A minibinder against an Activator of Hsp90 ATPase homologue from Mucilaginibacter

The starting design was a 67-residue minibinder that rested its third and fourth helices, and the loop between them, against a Mucilaginibacter target, the Activator of Hsp90 ATPase homologue 1/2-like C-terminal domain-containing protein. All structures and binding effects here were computed, not measured, and may be mistaken.

The target, possibly one domain of the full protein: MEDNRWKQFKLCGDYNVDLRSLYMAWATPAGLEKWFLRKADFYTLPMRHRDGDEQIGKDDTYTWYWHGYDNNVTEKGVVLEANGKDLIKFTFTGKSVVTVAFSTRNGLTIIDLTQEDIPEETDPEKNLLVQCQIGWTFYLTNLKSVMEGGKDLRNKRVELMTCFK

The starting binder: SREEVREKVLEELAEKYGYSVEELEKNPYIKMVIRKGNQLPVESEKDLKAVELFLWTAIEGVIKLLQ

At the center, binder Phe54 lay against target Ile134, Thr137 and Phe138. On one side, binder Tyr29 and Leu65 both met target Trp6. On the other, binder Glu43 and Asp47 formed salt bridges with target Lys151. Each variant was built from the best design so far, called the reference, and compared with it.

The first variant, F54K with Q67D, was predicted to be very harmful. Binder Phe54 had covered a largely nonpolar patch, and Gln67 had made a backbone hydrogen bond to target Arg5. No reliable bound structure emerged. Putting a charge on that patch was a plausible cause, though the two replacements could not be separated.

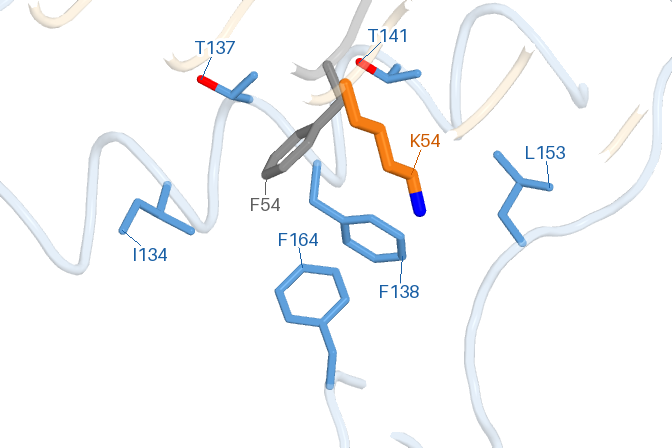
F54K beside target Ile134, Thr137 and Phe138, with the old side chain gray, the new one orange and target residues blue. Only one of the repeated predictions is pictured each time, with dashes for its possible hydrogen bonds; some don't hold up in repeat predictions, and the text doesn't count them.

L48I with L65Y was computed to be strongly unfavorable. Binder Leu48 had no lasting contact, whereas Leu65 had nestled among target Arg5, Trp6 and Leu129. Tyrosine may have been too bulky there, but the binder's placement was too uncertain to tell.

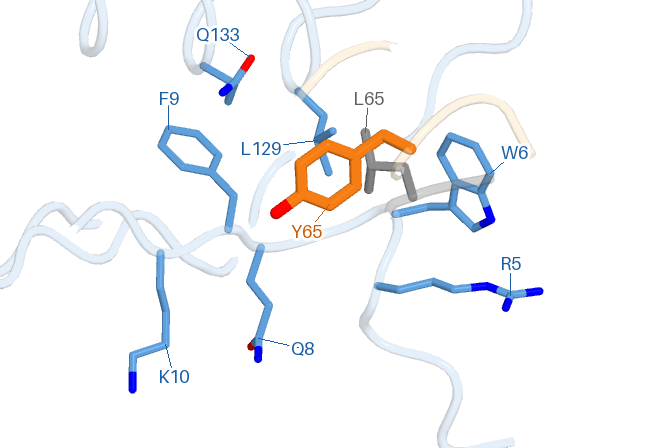
L65Y near target Arg5, Trp6 and Leu129.

Next came Y29V with G61H, predicted to be very harmful. Binder Tyr29 had spanned target Trp6, Pro124, Asn127 and Val130, while Gly61 had grazed target Gln133. The complex could not be modelled with confidence. Valine probably lacked the ring's reach, and histidine may have crowded a place where glycine had no side chain.

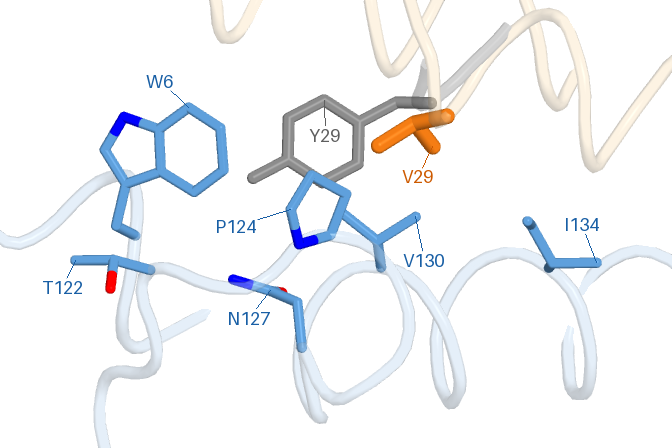
Y29V, overlaid on the reference pose, near target Trp6, Pro124, Asn127 and Val130.

Pairing K36R with L65I was computed to be highly unfavorable. Binder Lys36 had lain along target Ile134 and Phe138, and Leu65 beside target Trp6. The variant found no dependable position even though charge and hydrophobicity were conserved, which suggested that shape mattered at one or both sites.

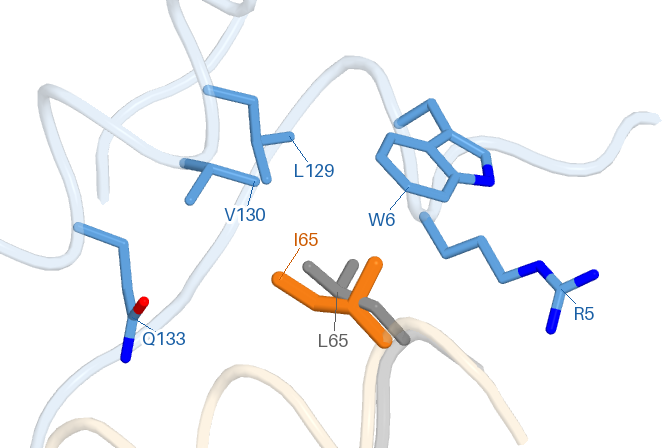
L65I beside target Arg5, Trp6 and Leu129.

V33I with E43D was predicted to be harmful. Both binder residues kept their partners, target Ile134 and Lys151 respectively. Nearby, however, binder Met32 lost target Val130, and binder Lys36 lost target Ile134. Isoleucine's extra carbon may have nudged these neighbors away.

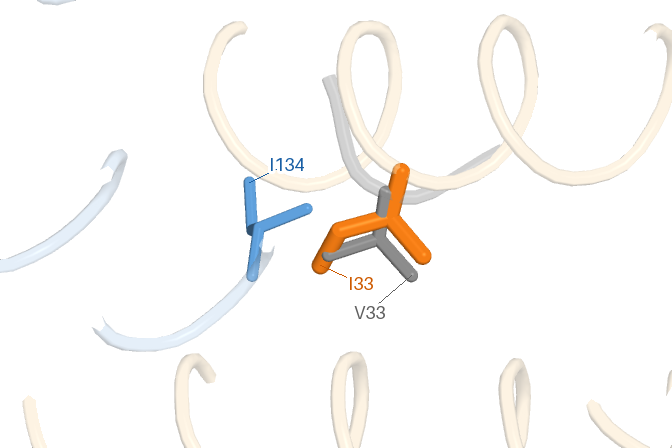
V33I beside target Ile134.

The variant carrying V33F and R35N was computed to be strongly unfavorable. Binder Val33 had touched target Ile134, and Arg35 had paired with target Glu125. No trustworthy arrangement was found. A large ring may not have fitted, and neutral asparagine could not preserve a salt bridge.

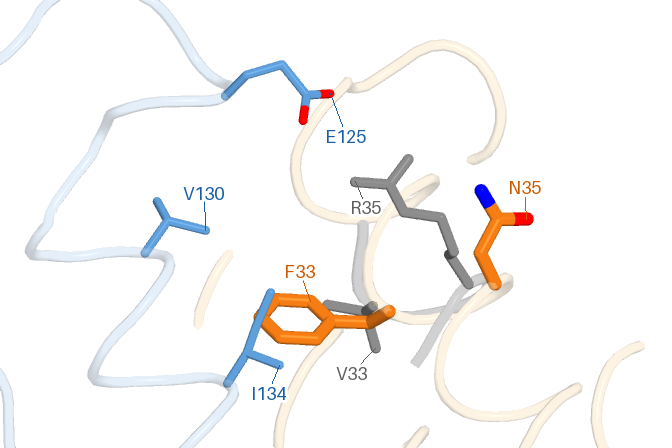
V33F and R35N, overlaid on the reference pose, with target Glu125, Val130 and Ile134.

A58N with L65E was predicted to be very harmful. Binder Ala58 had sat against target Thr137, and Leu65 against target Trp6 and Leu129. The binding mode became uncertain, perhaps because both new side chains were polar and costly to withdraw from water.

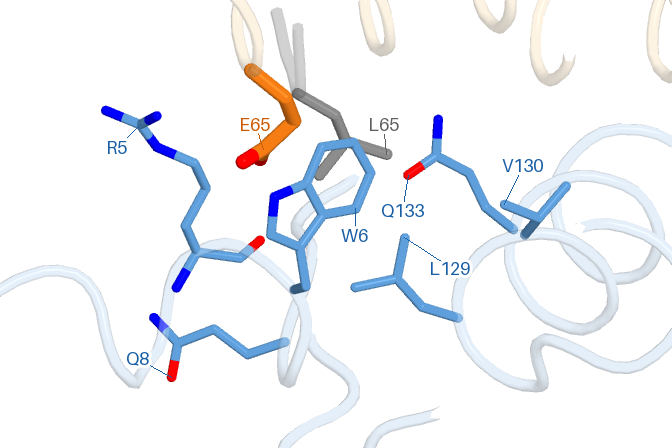
L65E near target Arg5, Trp6 and Leu129.

E43D with A50M was computed to be favorable, and this variant replaced the starting design as the reference. Binder Asp43 kept the salt bridge to target Lys151. Where binder Ala50 had only brushed target Thr141 and Leu153, methionine packed against both and reached Ser145 too. Binder Pro41 also gained contact with target Lys151. The long, flexible methionine plausibly filled spare room, although it was never tested alone.

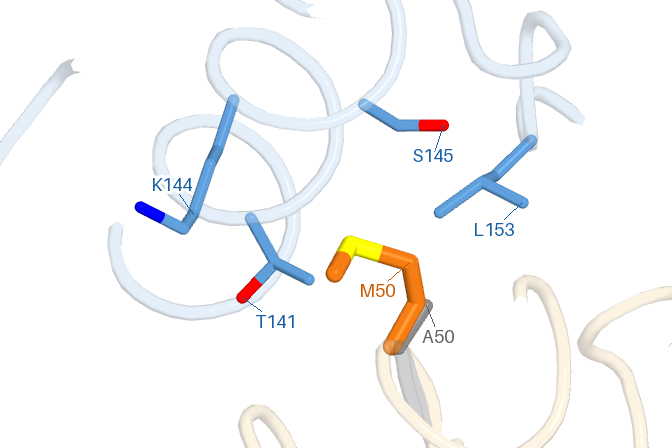
A50M among target Thr141, Lys144, Ser145 and Leu153.

G37A with L53E was predicted to be very harmful. Binder position 37 stayed out of steady contact, while position 53 traded packing against target Lys144 for a salt bridge. Binder Asp47 also gained a bridge to target Lys151. However, binder Met50 lost target Leu153, and Phe54 lost target Ile134. The added charge pairs apparently did not repay the lost nonpolar packing.

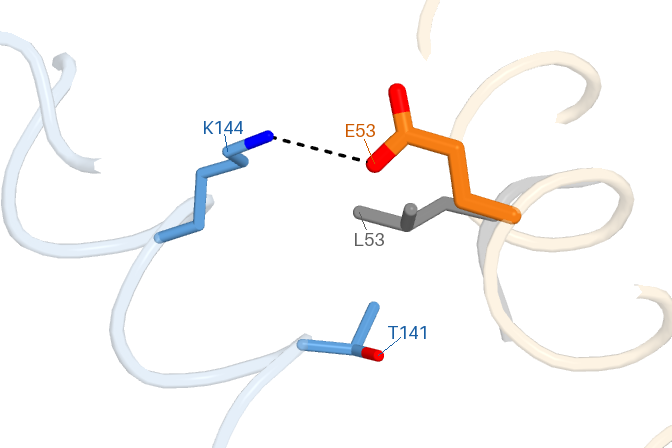
L53E beside target Thr141 and Lys144.

Together, K46L and F54L were computed to be highly unfavorable. Binder Lys46 had hydrogen-bonded to the backbone of target Glu148 and Gly149, which a leucine side chain could not do. At binder position 54, leucine offered less surface than the ring for the central patch. Either loss might explain why no convincing complex appeared.

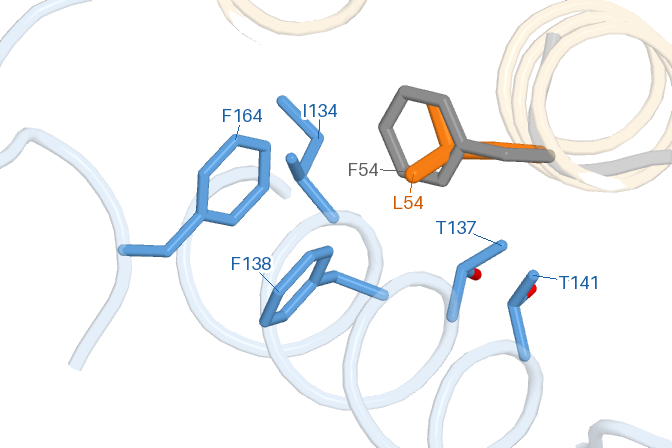
F54L near target Ile134, Thr137, Phe138 and Thr141.

N38Q with V51F was predicted to be harmless but brought no clear gain, so the reference stayed. Neither binder position touched the target consistently before or after, which probably explained the tolerance even for a large ring.

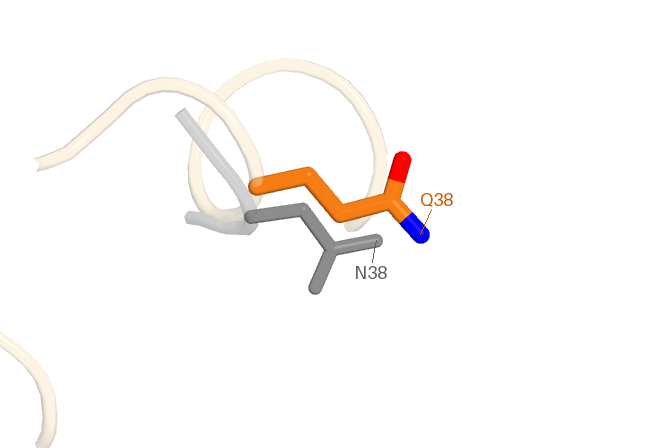
N38Q, with no target residue near enough to draw.

Combining F54L with L65E was computed to be strongly unfavorable. It removed the binder's ring beside target Phe138 and put a charge where leucine had met target Trp6 and Leu129. The binder could not be placed reliably. Each replacement had already appeared in an unfavorable pair, which cast suspicion on both without isolating either.

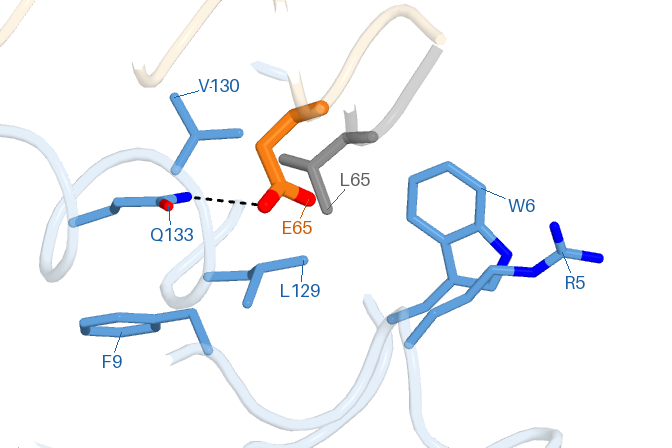
L65E with target Arg5, Trp6, Phe9 and Leu129.

D47S with V62A was predicted to be very harmful. Binder Asp47 had rested against target Lys151, and the shorter serine held no stable contact. Binder position 62 still only skimmed target Gln133. Elsewhere, binder Asp43 gained packing against target Lys151, while Tyr29 lost target Asn127. Removing a negative charge near the lysine may have mattered, but these modest shifts did not fully explain so large an effect.

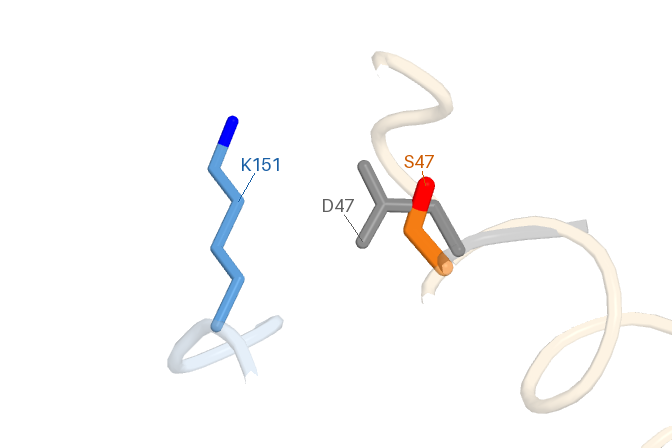
D47S beside target Lys151.

The pair V33M and F54I was computed to be highly unfavorable. Both original binder residues had leaned on target Ile134, and the variant had no well-defined bound position. Methionine may have crowded that shared spot, while branched isoleucine probably could not mimic a flat ring.

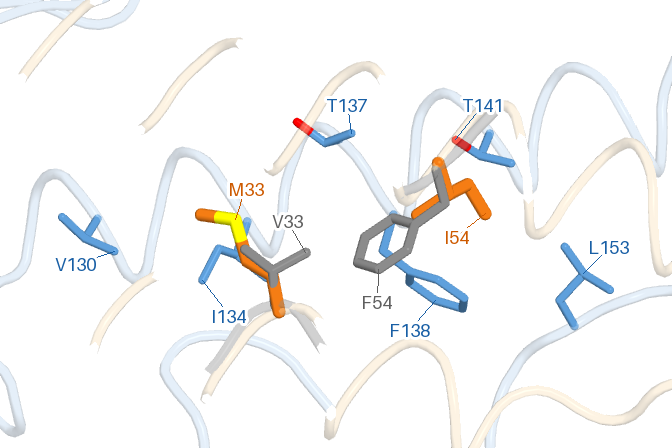
F54I and V33M, overlaid on the reference pose, near target Val130, Ile134, Thr137 and Phe138.

M32V with A58L was predicted to be very harmful. Binder Met32 had reached target Val130 and Ile134, and Ala58 had lain close to target Thr137. The new contacts could not be established. Valine, short and less suited to helices, may have unsettled its site, or leucine may have overfilled the alanine's space.

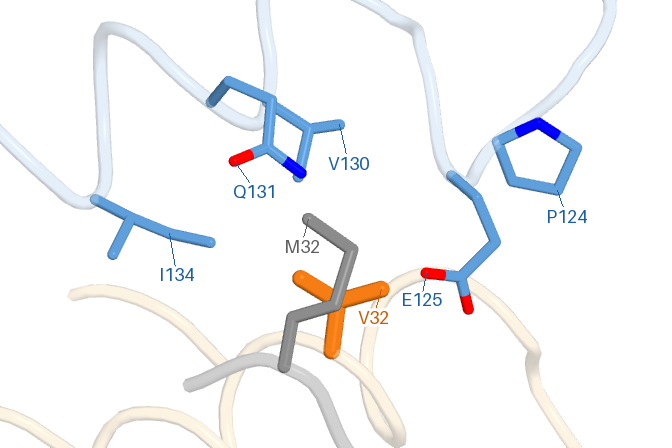
M32V near target Val130, Gln131 and Ile134.

Y29F with T57Y was computed to be strongly unfavorable. The first replacement took the hydroxyl off the binder ring beside target Trp6 and Asn127, and the second put a large ring where threonine had met target Thr137. No credible complex resulted. Crowding at position 57 seemed plausible, though a role for the hydroxyl could not be excluded.

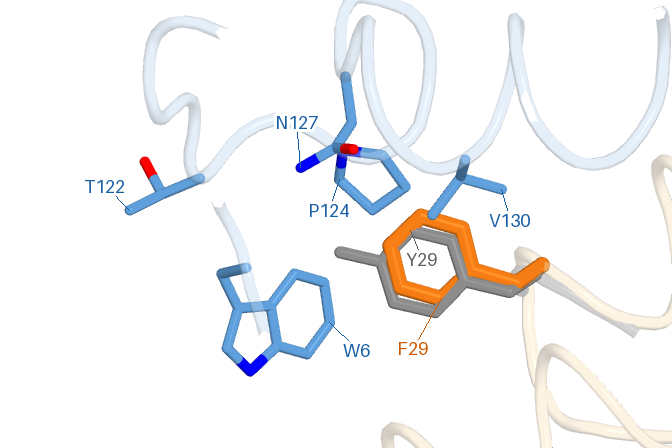
Y29F among target Trp6, Pro124, Asn127 and Val130.

S44T with V62P was predicted to be very harmful. Binder Ser44 had no persistent partner and Val62 only a glancing touch with target Gln133, so lost contacts hardly explained why the docking became uncertain. More likely, proline, lacking a backbone amide hydrogen, disrupted the binder's fourth helix.

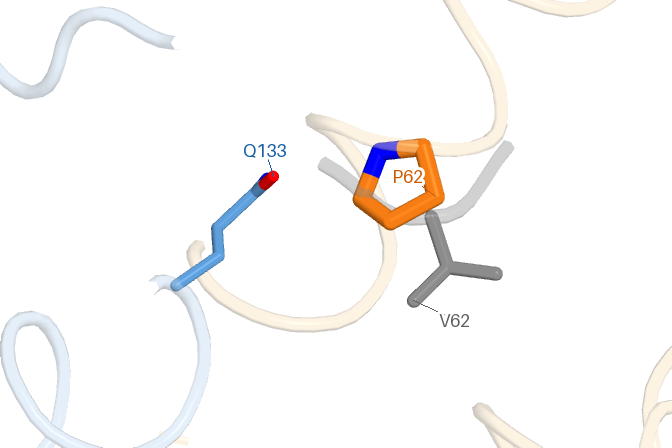
V62P, overlaid on the reference pose, near target Gln133.

M32L with P41T was computed to be strongly favorable, and both replacements were kept. Binder Leu32 only brushed target Pro124, Glu125, Gln131 and Ile134, giving up methionine's firmer packing. Binder Pro41 had rested against target Lys151 and Leu153. Threonine instead hydrogen-bonded to Lys151, bonded to the backbone of Leu153 through both its own backbone and its side chain, and touched target Asn155.

Its neighbors joined in. Binder Gln39 met target Phe138 and formed a backbone-to-backbone hydrogen bond with target Asn155, while binder Leu40 reached target Leu153. Replacing proline supplied a backbone amide hydrogen and a hydroxyl, which probably let the two loops pair up, though a contribution from M32L remained possible.

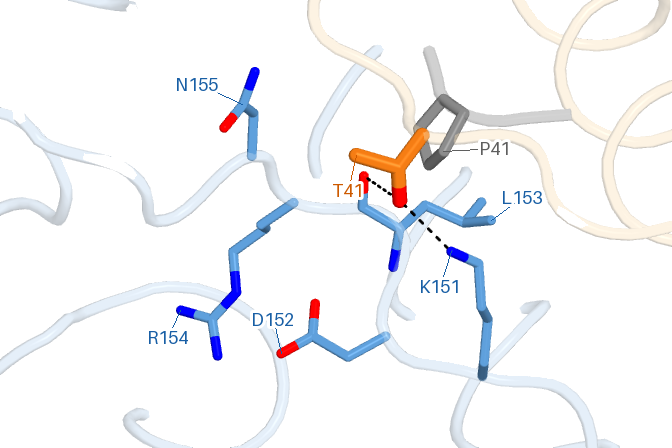
P41T alongside target Lys151, Leu153 and Asn155.

That variant was the best overall, predicted to be far better than the start, and it carried M32L, P41T, E43D and A50M.

Its sequence: SREEVREKVLEELAEKYGYSVEELEKNPYIKLVIRKGNQLTVDSEKDLKMVELFLWTAIEGVIKLLQ

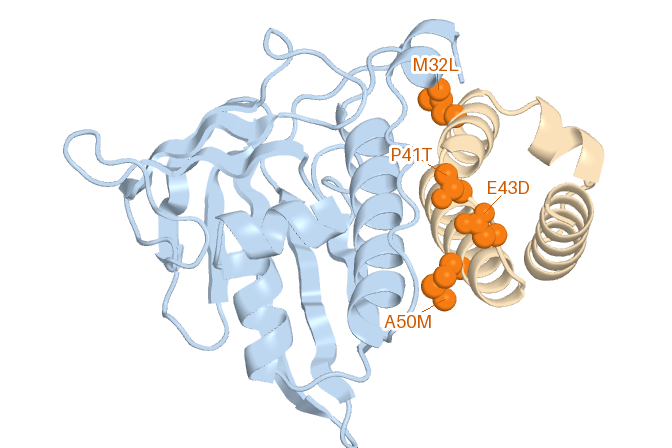
The whole final complex, with the target pale blue, the binder pale orange and side chains that differ from the start as orange spheres.

The predictions favored a binder that kept its nonpolar packing: aromatic Phe54 over target Ile134, Thr137 and Phe138, with Tyr29 and Leu65 around target Trp6. They favored compact side chains at binder positions 33, 57 and 58, leucine at 53, and a long nonpolar one at 50. Along the target loop from Lys151 to Asn155, they favored acidic binder residues at 43 and 47, with backbone hydrogen bonds from Gln39 and Thr41.

Because replacements always came in pairs, the cautions about single positions remained inferences. The predictions argued against shrinking the rings at binder positions 29 and 54, reshaping Leu65, putting charges at 53, 54 or 65, adding bulk where small residues already met the target, and placing proline inside the fourth helix.